# Side-chain swaps in a minibinder against a DUF7718 protein

The target was a DUF7718 domain-containing protein from a Candidatus Diapherotrites archaeon. Its site comprised β-strands, loops and a helix, with hydrophobic side chains bordered largely by lysines and arginines.

Target sequence: MLHDNGQEGVEKTFERVVAISENDRIVLKARRVKKKITSLAIIGITNIEGREHQIVRFDMSHGFLHKDLLFEPKGGKERIFGKIDGKLVERIINETASEFEAMKRKYSRKIREGKK

Starting binder, 64 residues: MIKVTKKEKKEIIKIYEKSGAEDGLAVYLAIFGGEISEEKAEELKEDYKDYPEIVEFLENLLKK

Here is the predicted structure of the unmutated complex.
Amino acid sequence: MLHDNGQEGVEKTFERVVAISENDRIVLKARRVKKKITSLAIIGITNIEGREHQIVRFDMSHGFLHKDLLFEPKGGKERIFGKIDGKLVERIINETASEFEAMKRKYSRKIREGKK
Amino acid sequence: MIKVTKKEKKEIIKIYEKSGAEDGLAVYLAIFGGEISEEKAEELKEDYKDYPEIVEFLENLLKK
Repeated sequence: MLHDNGQEGVEKTFERVVAISENDRIVLKARRVKKKITSLAIIGITNIEGREHQIVRFDMSHGFLHKDLLFEPKGGKERIFGKIDGKLVERIINETASEFEAMKRKYSRKIREGKK
Repeated sequence: MIKVTKKEKKEIIKIYEKSGAEDGLAVYLAIFGGEISEEKAEELKEDYKDYPEIVEFLENLLKK
């Protein structure tokens, strides 16, 4: 588990939030050991009726970044190839923000249909 | 809290590209929100002490 510092293997975490609207945000979560990022997640979150829902998630858990559309139960994963750098992260944030309303509508429809 | 401008965010991306993709990503993520604490900037400066361009970038933020 996580401990503090002063040794190899000491893991540090951070979280950043980008507001899109009153109910919508993108959350960046990362872990690092010294200067190396060991995990990265970029998560689109919306608040619907007082509950928070993840509608899209980008996750780097095995050296590759992949996109998961949580409104598409089996076809929503996509591997993103290329260098994982600040330019890519910025592009992901901008694209997620610009597409957020469309993804929200698809997510809401899937939830209603999935409750059958 | 040290405010970080769009110009400075672009600068770290250029430095990051020169030093290697994995070496500067943590710095970019730390300043992504448009601000960083002095404590965090000092922490990253120590972690990246082997990378003079990244140290210089962080020192310039700390001087503001």

All structures and outcomes were computational predictions, not assay results. Each step applied paired swaps to the parent, the best design so far. Residues belong to the binder unless marked as the target's.

## 1. A21S+A26Y

The binder bearing A21S+A26Y underperformed the parent, here the starting design, in predicted binding. Neither could be placed reliably on the target, so no contacts explained the effect of these helix 2 swaps.

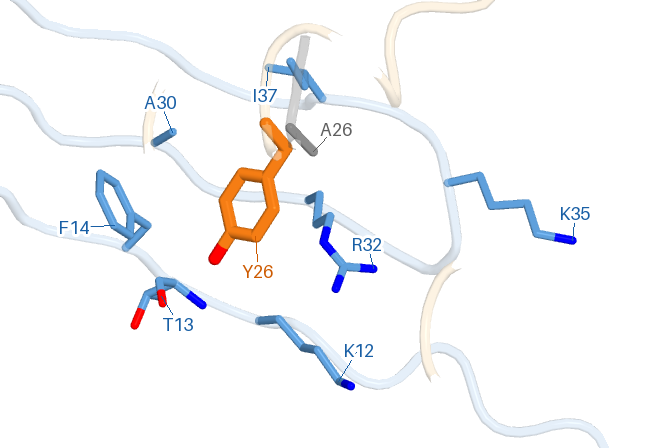
A26Y near target F14, R32 and I37, with the old side chain gray, the new one orange and target residues blue. In every panel, a dashed line is a polar contact in that particular model; the text follows the consensus of the predictions, so the two can differ.

## 2. Y16T+K40Q

Y16T+K40Q produced tighter predicted binding. The complex now had a defined arrangement, in which T16 in helix 1 made no consistent contact and Q40 in helix 3 grazed target R16. Removing a positive charge near that arginine may have eased repulsion, although either swap could have been responsible. This variant became the parent.

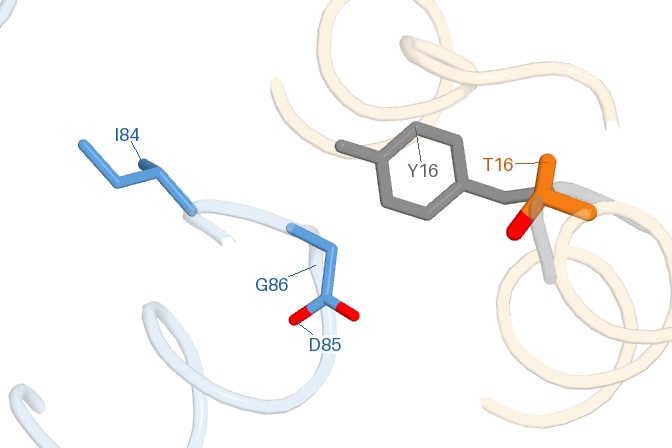
Y16T with target I84, D85 and G86.

## 3. A21S+A26Y

Introduced into the new parent, A21S+A26Y produced a loss in predicted binding. Both alanines had made only glancing contacts, whereas S21 rested against target K83 and Y26 against target F14, A30, R32 and I37. D50 gained a salt bridge to target K35, but L29 lost target I37. The added bulk may have disturbed existing hydrophobic packing.

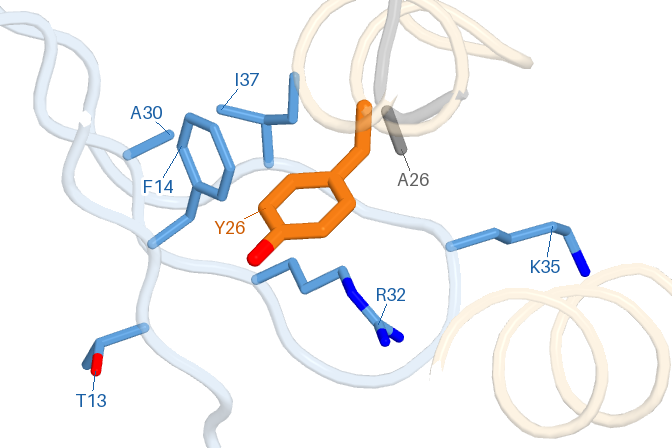
A26Y with target F14, A30, R32 and I37.

## 4. I13E+E43K

With I13E+E43K, predicted binding deteriorated sharply. I13 in helix 1 had packed against target G86 and K87, and E43 in helix 3 had formed salt bridges with target K12 and R32. The variant had no reliable placement, plausibly because it lost a nonpolar contact and set lysine against two positive charges.

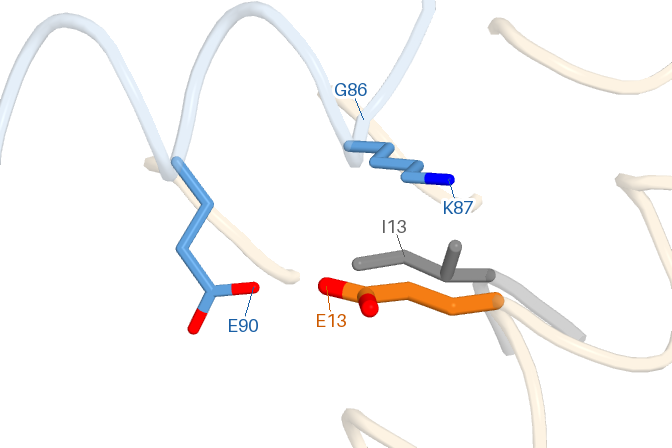
I13E overlaid on the parent's pose, with target G86, K87 and E90.

## 5. L29Q+A30K

The binder bearing L29Q+A30K fell far below the parent in predicted binding. In helix 2, L29 had lain against target F14, L28 and I37, while A30 brushed target R16. No dependable pose remained. Glutamine probably suited the hydrophobic patch poorly, and lysine may have repelled the arginine.

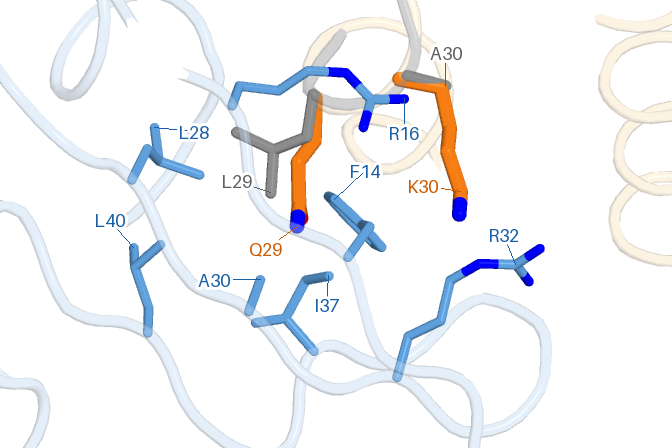
L29Q+A30K overlaid on the parent's pose, with target F14, R16, L28 and I37.

## 6. K10F+A26Y

K10F+A26Y left predicted binding essentially unaltered. Position 10 in helix 1 made no lasting contact as either residue. Y26 hydrogen-bonded to target R32 and packed against target R32, K35 and I37, which alanine had only skimmed. Other gains, including a Y28 hydrogen bond to target E90, were perhaps offset by the loss of salt bridges from E43 to target K12 and from D47 to target R32. The parent was retained.

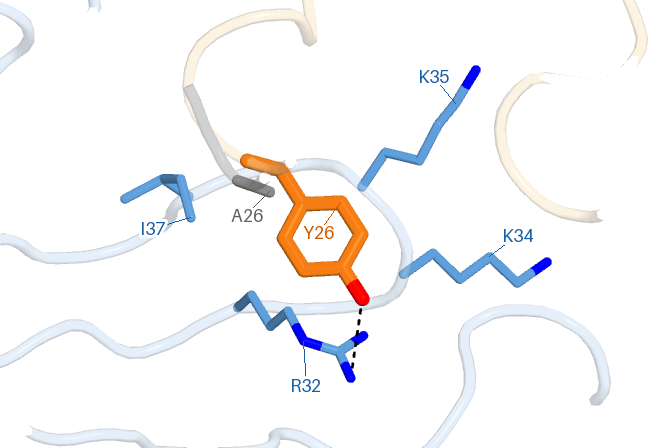
A26Y with target R32, K34, K35 and I37.

## 7. E17K+L29F

Introducing E17K+L29F reduced predicted binding, and the pose became uncertain. E17 in helix 1 had lightly touched target K87, so lysine there brought like charges together. Phenylalanine kept position 29 hydrophobic but may have fitted the patch less well than leucine.

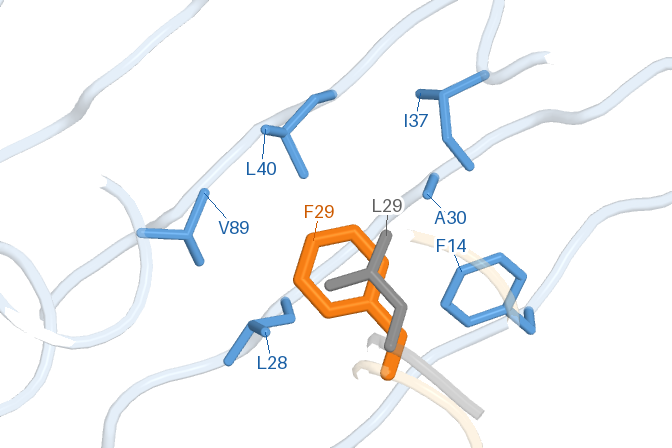
L29F with target F14, L28, I37 and L40.

## 8. G33N+Q40R

With G33N+Q40R, predicted binding deteriorated and no reliable pose was found. G33, in the loop after helix 2, had made no consistent contact but may have allowed a backbone turn. R40 restored a positive charge near target R16, consistent with the repulsion suggested in step 2.

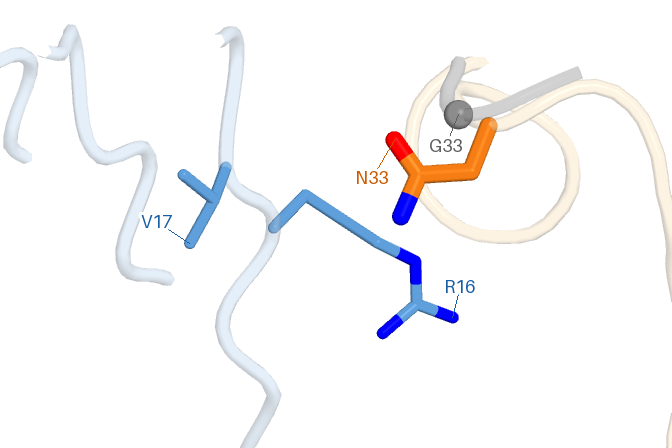
G33N with target R16 and V17.

## 9. L25F+L29M

The binder bearing L25F+L29M underperformed the parent in predicted binding. In helix 2, F25 kept leucine's contacts with target I37, I84 and D85 and added target G86 and V89, while M29 kept the same partners as L29. Y28 also gained a hydrogen bond to target E90, and F32 reached target L28. These added contacts did not explain the decline.

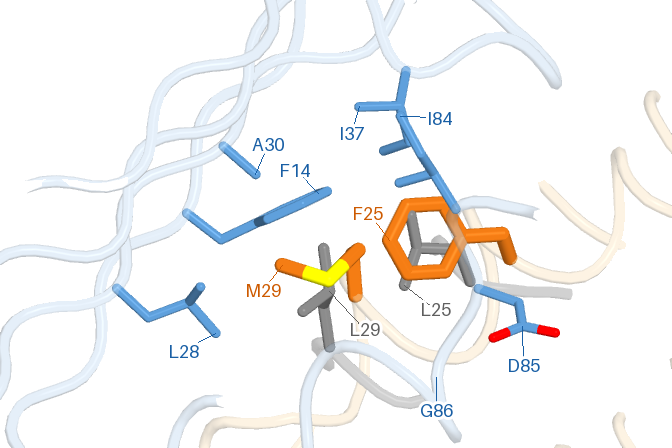
L25F+L29M with target F14, L28, I37, I84 and D85.

## 10. L25K+Y48H

L25K+Y48H produced much weaker predicted binding, with no credible placement. Lysine put a charge where L25 had met target I37 and I84, a likely penalty. In helix 3, histidine offered less surface than Y48, which had rested against target K35.

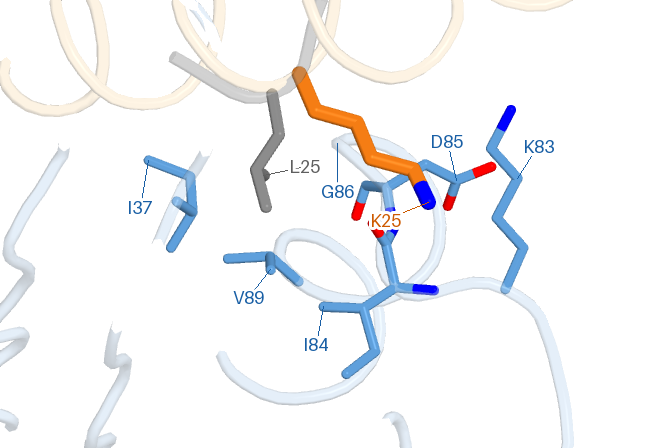
L25K overlaid on the parent's pose, with target I37, I84 and D85.

## 11. D23P+E43N

Introduced into the parent, D23P+E43N caused a large loss in predicted binding and left the pose unresolved. D23 had only grazed target K35, but proline may have distorted helix 2. Asparagine lacked the charge that had paired E43 with target K12 and R32.

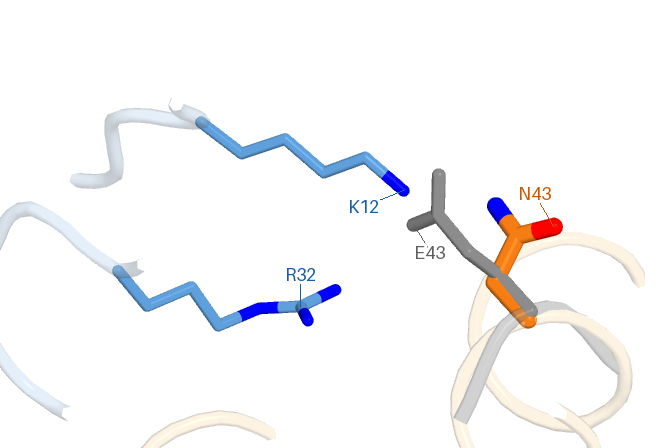
E43N overlaid on the parent's pose, with target K12 and R32.

## 12. F32L+Y48L

With F32L+Y48L, predicted binding persisted about unchanged. F32 in helix 2 had packed against target R16, V18 and I93, whereas L32 met target L28 and I93. L48 kept the contact with target K35. L29 reached target L40, Q40 hydrogen-bonded to target R16, and D47 paired with target K12. Neither aromatic ring appeared essential, but the parent was kept.

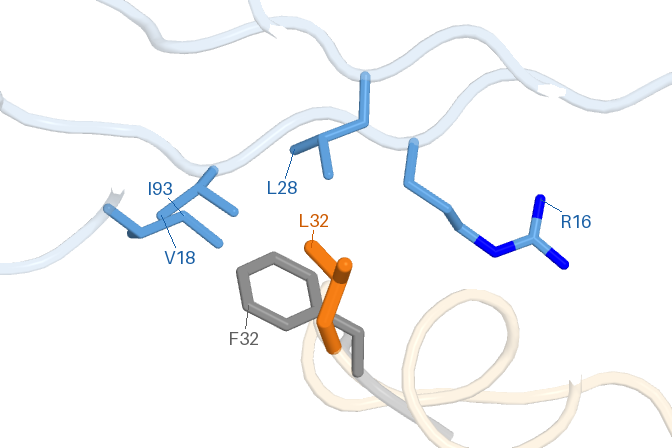
F32L with target R16, V18, L28 and I93.

## 13. E17F+F32A

The binder bearing E17F+F32A far outperformed the parent in predicted binding. F17 lost glutamate's slight contact with target K87, and A32 only brushed target V18 and L28. Elsewhere, A26 settled against target I37, L29 exchanged target L28 for L40, and Q40 hydrogen-bonded to target R16. Less bulk at 32 may have let helix 2 seat better. However, the L40 contact and the hydrogen bond had also appeared in step 12 without benefit, and a role for F17 could not be excluded. This variant became the parent.

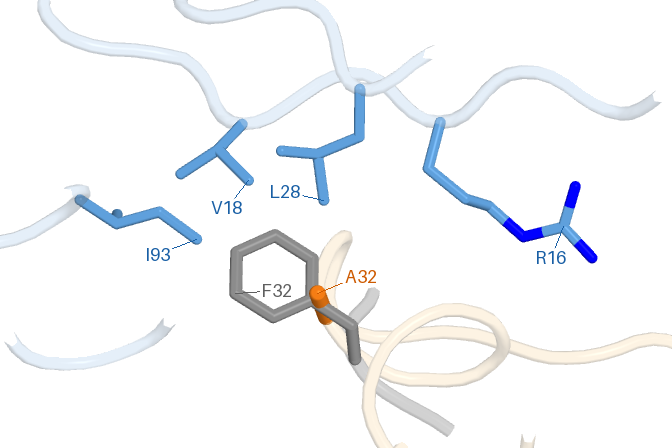
F32A with target R16, V18, L28 and I93.

## 14. G33A+Y48P

G33A+Y48P produced far weaker predicted binding and no trustworthy pose. In this parent G33 lay just against target V17 and V18, where even a methyl group may have been crowded. Proline removed the ring that had met target K35 and could have disrupted helix 3.

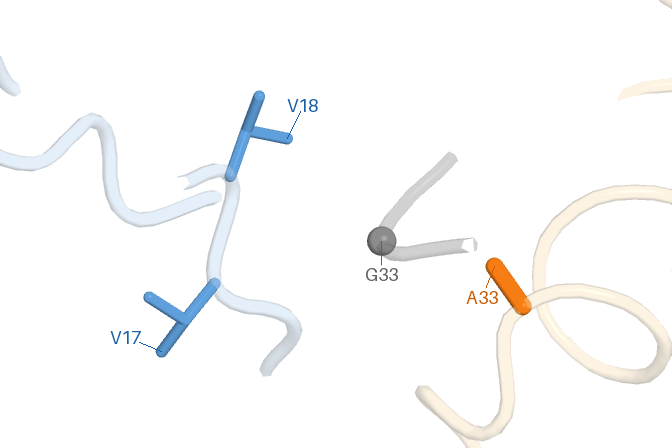
G33A overlaid on the parent's pose, with target V17 and V18.

## 15. L25F+G33K

Introducing L25F+G33K produced a steep loss in predicted binding, again without a reliable placement. F25 had been compatible with a defined pose in step 9, on the earlier parent. Suspicion therefore fell more on the long lysine beside target V17 and V18, although neither swap was tested alone.

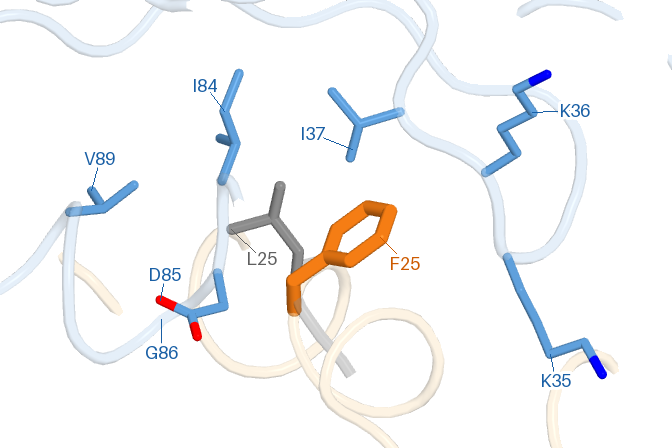
L25F overlaid on the parent's pose, with target I37, I84, D85 and V89.

## 16. E35Y+Y48L

With E35Y+Y48L, predicted binding deteriorated. Loop residue 35 still skimmed target R16, and L48 still lay against target K35. D47 gained a salt bridge to target K12, and Y51 a hydrogen bond to target K35. The contacts gave no clear explanation, though losing a negative charge near the arginine may have mattered.

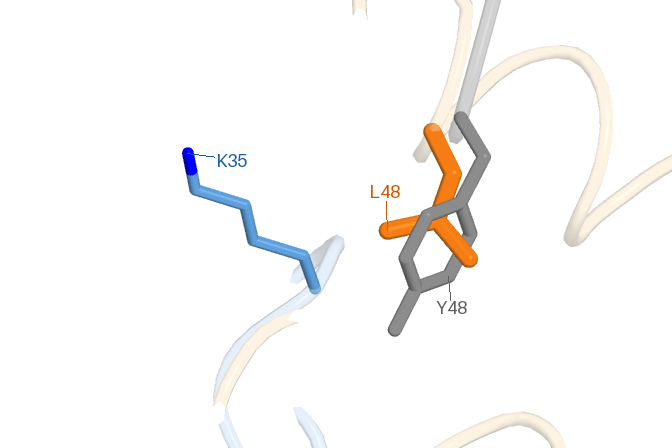
Y48L with target K35.

## The best design and what the target favored

The best design came from step 13 and carried Y16T+E17F+F32A+K40Q. Its interface was modelled with confidence, and its predicted binding far exceeded that of the start.

Final binder: MIKVTKKEKKEIIKITFKSGAEDGLAVYLAIAGGEISEEQAEELKEDYKDYPEIVEFLENLLKK

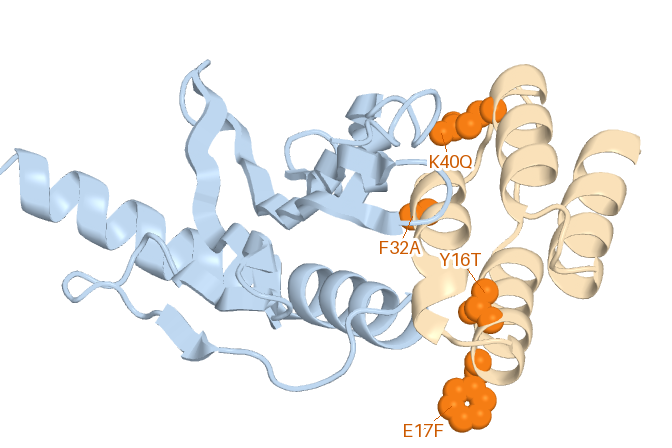
The final complex, with the target pale blue, the binder pale orange and side chains differing from the start as orange spheres.

The predictions favored a hydrophobic center on helix 2, with leucine at 25 against target I37, I84 and D85, alanine at 26 against target I37, and leucine at 29 against target F14, I37 and L40. Alongside it, I13 and Y28 covered the target helix around G86 and E90, K10 formed a salt bridge with target E90, and A21 and E22 met target K83.

At the basic rim, they favored acidic E43 against target K12 and R32, acidic D47 against target R32, and neutral Q40, which joined the A30 backbone in hydrogen-bonding to target R16. L44 packed against target R32, and Y48 and Y51 against target K35. Small residues at 32 and 33, alanine and glycine, accompanied the best result.

The predictions disfavored positive charges facing the rim, polar or bulkier replacements for the central leucines, prolines in helices, and any tested substitute for G33. Because all swaps were paired, these preferences remained inferences, and extra contacts alone did not reliably improve predicted binding.